# Side-chain swaps in a nanobody against an ABC transporter ATP-binding protein

Our target is an ABC transporter ATP-binding protein from Paenibacillaceae.

Target sequence: MPSFGNIPAERAALESTYEGLATVMEQRDVKDPVTGKTRQQPVVVLADEPCALSQSSLLAATQTVAANQISYDAKLFISPDVLIQPGSRITVTQNGMVFQGEQAGQPFRYATHQEIKLREVKNA

Starting nanobody, numbered sequentially along the chain: EVQLLESGGGEVQPGGSLRLSCAASGFTFSDYVMSWYRQAPGKQREWVSTITSSGTTLYAESVKGRFTISRDNAKNTLYLQMSSLRAEDTAVYYCATPDRSAVGYLSEDSFKYWGQGTLVTVKP

The predicted pose of the binder on its target:
Amino acid sequence: MPSFGNIPAERAALESTYEGLATVMEQRDVKDPVTGKTRQQPVVVLADEPCALSQSSLLAATQTVAANQISYDAKLFISPDVLIQPGSRITVTQNGMVFQGEQAGQPFRYATHQEIKLREVKNA
Amino acid sequence: EVQLLESGGGEVQPGGSLRLSCAASGFTFSDYVMSWYRQAPGKQREWVSTITSSGTTLYAESVKGRFTISRDNAKNTLYLQMSSLRAEDTAVYYCATPDRSAVGYLSEDSFKYWGQGTLVTVKP
């Protein structure tokens, strides 16, 4: 019978398959010292975090999209200890490919990882 | 002792180009996230560009397509190639790095080391 209680070993085995690096930008409130006005500005909050990005099953699902409105979804596999805020911009480099997207919906957190659906951002 | 020294600023006509350099010492440069910030007179310091230790590059929307960040880890030097310069690019430019190399959450407080700045003036 397989053991379900060895989470650290299962997590390590999963993470050994990660070939991507994720960099996350968050919009942070930054106060202008002259006007006193608060403006949101992008800030890198996480860099080079090991991850995996999967696009193949999502690309098959989107093949029927009209030619002028291409929407590609990807699923990000990343440490369950990472907290990615709604509205964050996520850049993944994997196998020479660069993907830039935003979080779509809420992450699903498991003991060994979390899965985050990403919607591709066109204005890279 | 961590030291960052910017150079390469100067006066330039609109549409011109400049290359900024940031010489770094006192830490293992190749392991660190490096960023450029700028501050125009009377304005809050704003993020311009970031390069991670893996080489992932990120740009503020206002400079995307005109500025290129790069690093030479053998020379411990960060670069910013600026082209198609505009009057609104006039600012003191700073390089910055967090106080640690490890991947993790970066915050405003994490960028504790800053250079003295180099002035870029784009003549009207």
């Amino acid at each position: 019978m397989p053991s379900f209680g060895n989470i650290p070993a299962e997590r390590a085995a999963l993470e050994s398959t990660y070939e991507g690096l994720a960099t996350v930008m968050e919009q942070r409130d930054v106060k202008d010292p002259v006007t006193g006005k608060t403006r949101q500005q992008p800030v890198v909050v996480l860099a080079d975090e090991p991850c995996a990005l999967s696009q193949s099953s999502l690309l098959a699902a989107t093949q029927t999209v009209a030619a002028n409105q291409i929407s590609y979804d990807a699923k990000l596999f990343i440490s369950p200890d990472v907290l990615i805020q709604p509205g964050s911009r996520i850049t993944v480099t994997q196998n020479g490919m660069v993907f830039q997207g935003e979080q779509a919906g809420q992450p699903f957190r498991y003991a060994t990882h979390q899965e985050i659906k990403l919607r591709e951002v066109k204005n890279a | 002792e961590v030291q960052l020294l910017e150079s390469g600023g100067g006066e330039v006509q609109p549409g011109g180009s400049l290359r900024l350099s940031c010489a770094a010492s006192g830490f293992t440069f190749s392991d660190y996230v490096m960023s450029w910030y700028r501050q125009a007179p009377g304005k809050q310091r704003e993020w311009v560009s970031t390069i991670t230790s893996s080489g992932t590059t990120l740009y503020a929307e206002s400079v995307k397509g005109r500025f290129t960040i790069s690093r030479d880890n053998a020379k411990n030097t960060l670069y910013l190639q600026m082209s198609s310069l505009r009057a609104e690019d006039t600012a003191v430019y700073y390089c910055a790095t967090p106080d640690r190399s490890a991947v993790g959450y970066l915050s405003e407080d994490s960028f504790k080391y800053w250079g003295q700045g180099t002035l870029v003036t784009v003549k009207p």

Every structure and every effect on binding here is computed rather than measured.

## V103R

We begin in the binder's CDR3 with V103R, which outperforms the starting design in silico. The valine rests against target D48 and E49, a nonpolar group beside acidic ones. Arginine instead forms a salt bridge with E49, and that better match of charge is the likely reason. This variant becomes the running best.

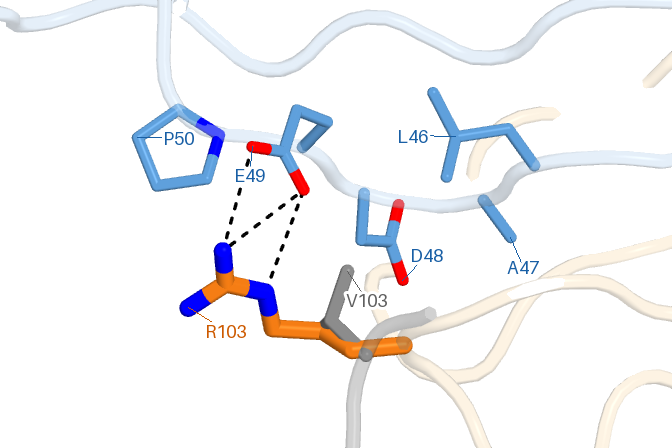
V103R beside target L46 through P50, with the old side chain in gray, the new one in orange and target residues in blue. These views use one predicted model apiece and draw its polar contacts as dashes; the text goes by what most predictions agree on, which may be fewer bonds.

## E108W

Further along CDR3, E108W is expected to make no real difference. Glutamate lies against target V43, and so does tryptophan. The large ring finds no additional partner, so the running best keeps E108.

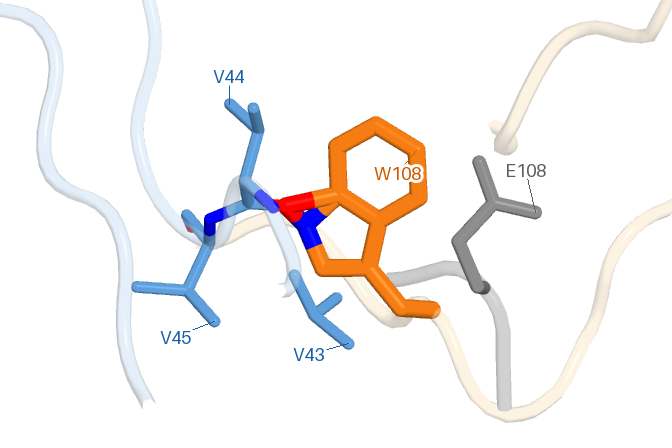
E108W near target V43, V44 and V45, with the old binder laid onto the new pose.

## A102P

The CDR3 swap A102P comes out level with the running best in silico. Alanine only grazes target A47, as does the more rigid proline, suggesting that this position contributes little directly. Binder Q44 loses its contact with target R39 at no evident cost. We keep the alanine.

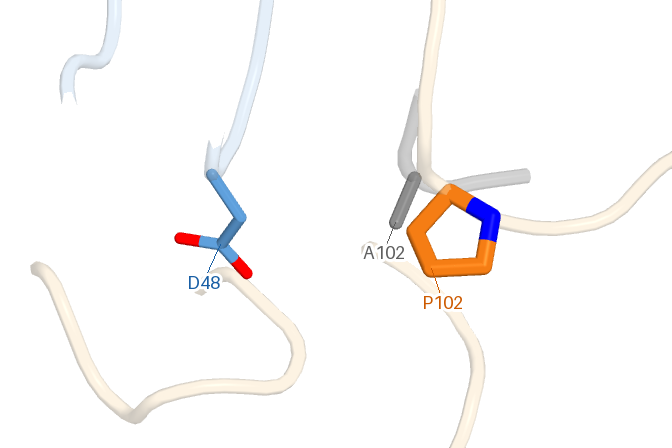
A102P, shown with target D48.

## Y105F

Y105F removes a hydroxyl from CDR3 and is expected neither to help nor to hurt. Both rings sit against target V45, but only tyrosine can hydrogen-bond to the backbone of target L83. Contacts from binder Q44 to target R39 and from binder T56 to target T93 also disappear. The hydrogen bond seems dispensable in this pose, though Y105 stays.

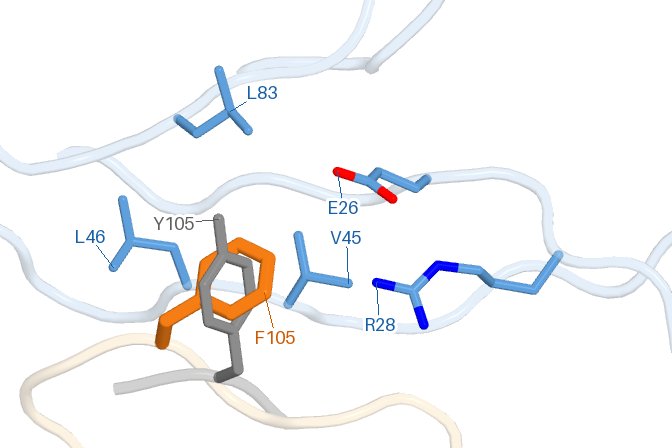
Y105F among target E26, R28, V45, L46 and L83.

## L106S

Next door, L106S also ties with the running best in silico. Serine gives up leucine's nonpolar contact with target V44 and V45 but keeps the main-chain hydrogen bond to V45, while binder T52 gains contact with target A47. We can infer that the backbone matters more here than the side chain. The swap is not carried forward.

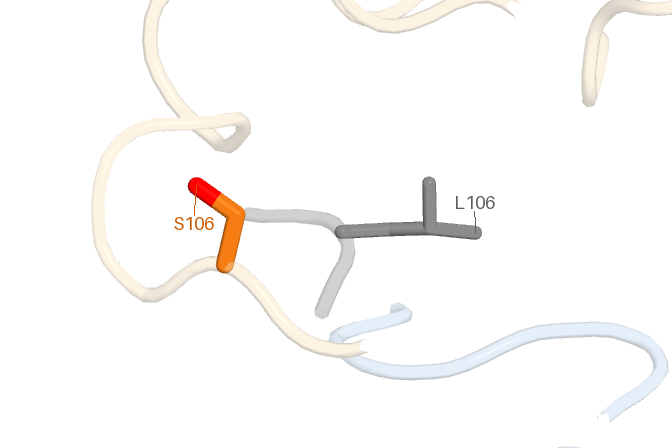
L106S, with the old binder laid onto the new pose and no target residue near enough to draw.

## S54T

Turning to CDR2, we have S54T, which is expected to hurt. Like serine, threonine hydrogen-bonds to target D48 through both backbone and side chain, and it also presses against target L21 and D48. Elsewhere, binder T52 meets target T23 and binder Y105 meets target L46. These added contacts do not explain the decline. We stay with serine.

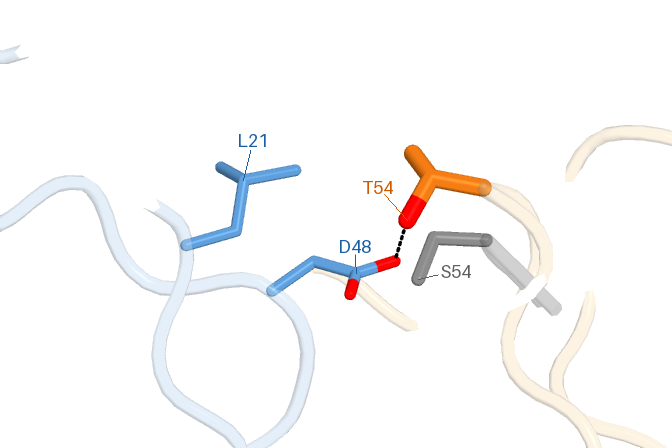
S54T next to target L21 and D48.

## G104R

Back in CDR3, G104R is expected to help. Glycine makes only glancing contact with target V45, L46 and A47. Arginine lays its long side chain against target L46 and V82 and forms a salt bridge with target E49, so it appears to suit both the nonpolar patch and the charge beside it.

Notice that the pose shifts too. Binder R103 now rests against target A47 and pairs with its backbone, leaving E49 to R104, and binder Y105 pairs with the backbone of target V44. Binder Q44, T50 and T56 lose touch with target R39, V44 and T93, respectively. The running best now carries V103R and G104R.

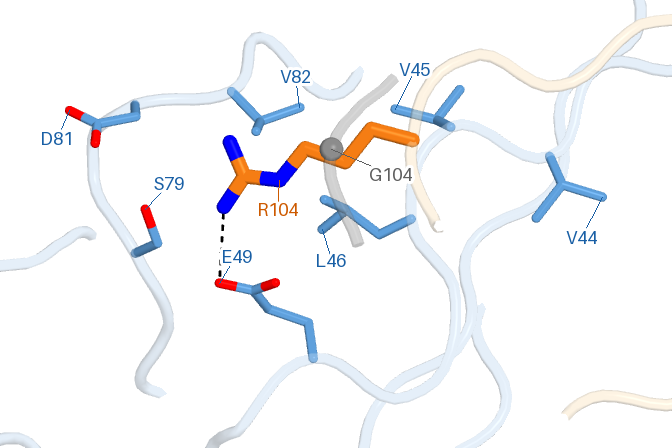
G104R with target V44, V45, L46, E49, S79, D81 and V82.

## L58V

With L58V in CDR2, the variant underperforms the running best in silico. Leucine reaches target T23 and M25, whereas the shorter valine hardly meets them. Some contacts appear elsewhere, but binder Y105 loses its backbone bond to target V44. Being hydrophobic is apparently not enough without the reach, and L58 remains.

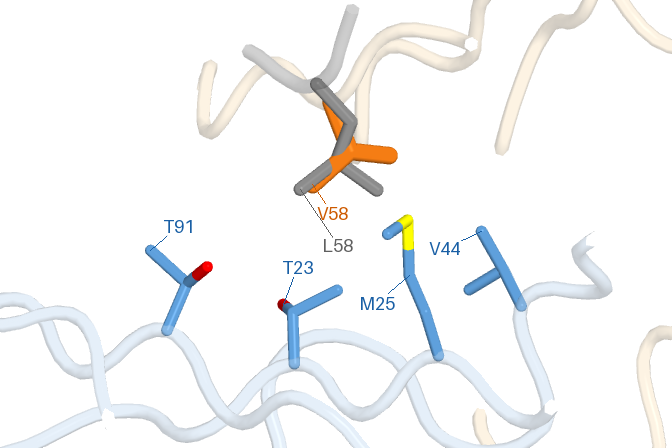
L58V facing target T23, M25, V44 and T91.

## T52N

T52N, also in CDR2, is expected to hurt a great deal. Threonine sits against target D48 and hydrogen-bonds to it. The asparagine variant cannot be placed reliably on the target, so we have no new contacts to compare. Perhaps the longer amide cannot reproduce the geometry of the hydroxyl. We keep T52.

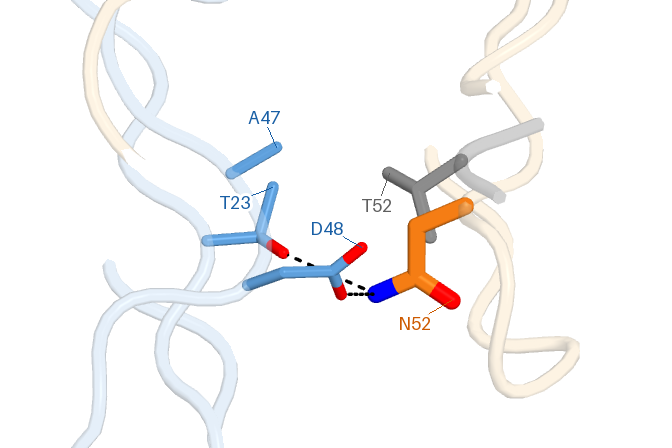
T52N, drawn with target T23, A47 and D48.

## S53K

At the neighboring position, S53K underperforms in silico. Serine holds target D48 with both its backbone and its hydroxyl, while lysine retains only the backbone bond and forms no salt bridge. Target V44 gains side-chain contacts but loses its backbone bond to binder Y105. A well-placed hydroxyl seems to serve D48 better than a charge on a long arm, and S53 stays.

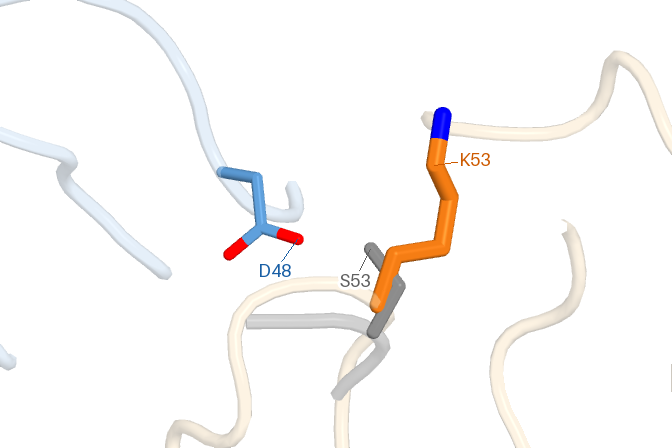
S53K alongside target D48.

## R103A

Trimming a CDR3 arginine with R103A is expected to hurt. Alanine keeps both the backbone bond and the close contact with target A47, so the local contacts do not account for this. Further along the loop, though, binder Y105 and L106 lose their backbone bonds to target V44, even as Y105 gains a bond to the backbone of target D81. Arginine may help set the loop's position, and we retain it.

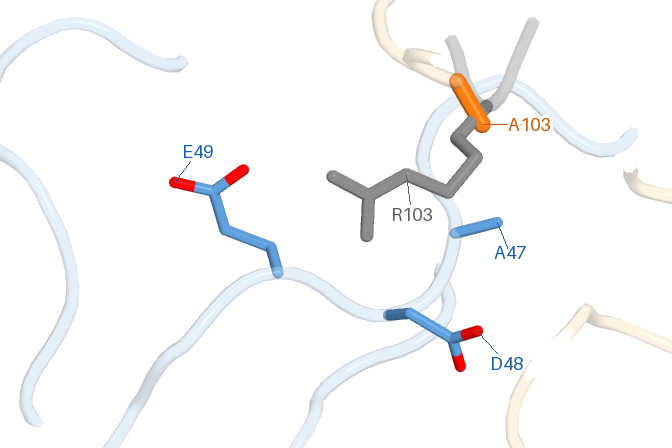
R103A near target A47, D48 and E49.

## R104W

The CDR3 swap R104W underperforms by a wide margin in silico. Tryptophan still covers target L46 and V82, but the salt bridge to target E49 is gone. Binder R103 also loses its snug fit against target A47, and binder Y105 its backbone bond to target V44. Since glycine and tryptophan both trail arginine, the charge probably supplies something that bulk cannot. R104 stays.

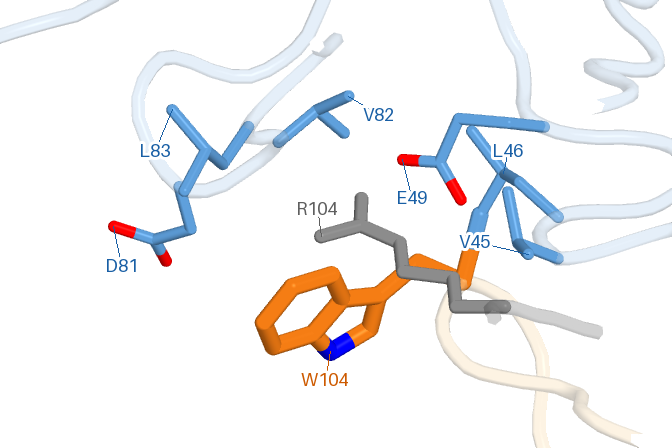
R104W with target V45, L46, E49, D81, V82 and L83, the old binder laid onto the new pose.

## L58N

In CDR2, L58N is expected to hurt severely. Leucine lies against target T23 and M25, but the asparagine variant yields no trustworthy model of the complex. Taken with the valine result, this suggests that the site favors both length and nonpolar character. The running best is unchanged.

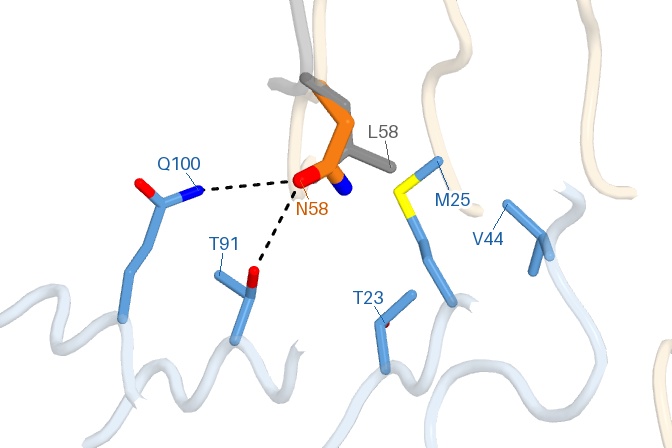
L58N, drawn with target T23, M25, V44, T91 and Q100.

## R103S

Placing serine in CDR3 through R103S gives a variant that underperforms in silico. Where arginine pairs with the backbone of target A47, serine merely brushes target L46 and A47. Binder Y105 also loses its backbone bonds to target V44 and V45. As with alanine, the cost may lie in looser pairing along the loop, and we keep R103.

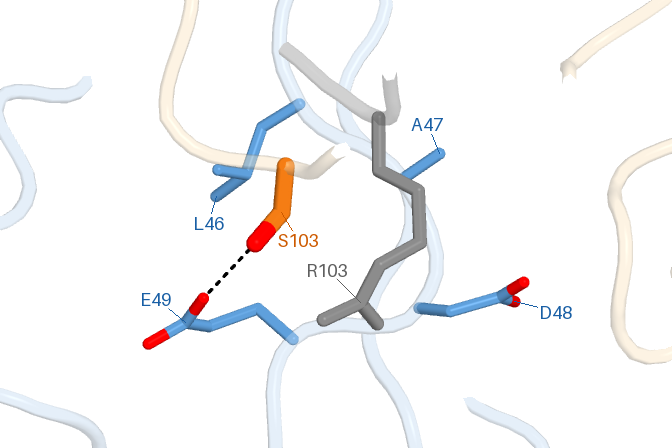
R103S beside target L46, A47, D48 and E49.

## T56H

The CDR2 swap T56H underperforms heavily in silico. Threonine fits against target T23 and T91, while the histidine variant has no dependable pose. The ring may be too large for this spot on the target's strands, although we have no contacts to confirm that. T56 is retained.

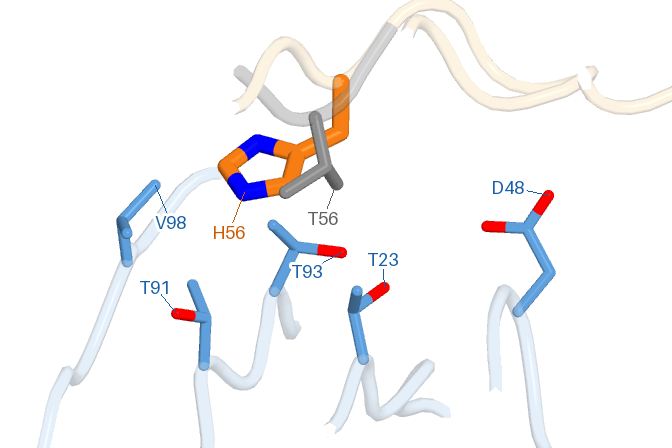
T56H, drawn with target T23, D48, T91, T93 and V98.

## The resulting design

The best variant overall carries V103R and G104R. It far outperforms the starting design in silico, and its interface is predicted with moderate confidence.

Its sequence: EVQLLESGGGEVQPGGSLRLSCAASGFTFSDYVMSWYRQAPGKQREWVSTITSSGTTLYAESVKGRFTISRDNAKNTLYLQMSSLRAEDTAVYYCATPDRSARRYLSEDSFKYWGQGTLVTVKP

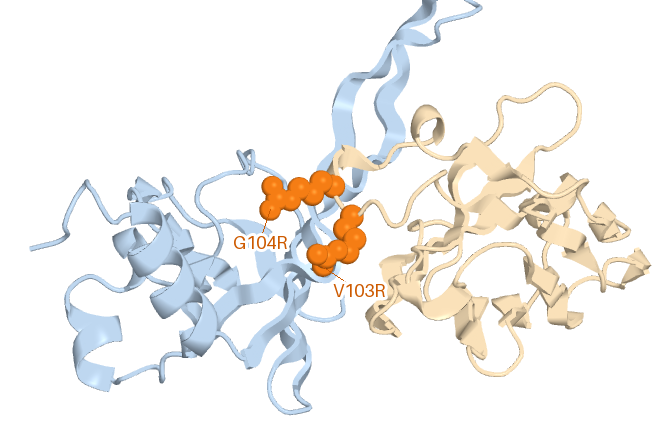
The whole complex, with the target in pale blue, the binder in pale orange and the side chains from V103R and G104R as orange spheres.

## What this target wants from a binder

The predictions favor different partners for the target's adjacent acids. Target D48 takes hydrogen bonds from the small hydroxyl residues T52, S53 and S54 of CDR2. Target E49 takes a salt bridge from binder R104, whose long side chain also covers target L46 and V82.

They also favor CDR3 running along the target strand, with binder R103, Y105 and L106 making backbone bonds across target V44, V45 and A47. Arginine is preferred at binder position 103 over valine, alanine or serine. On the patch around target T23, M25 and T91, the models favor a compact threonine at binder position 56 and a leucine at 58. Framework W47, which is never varied, lies against target M25 and P42.

Binder positions 102, 105, 106 and 108 each tolerate their one swap, though all are examined before the pose shifts. What the predictions tell us to avoid is enlarging the small CDR2 residues, making position 58 shorter or polar, and giving up either arginine at 103 or 104.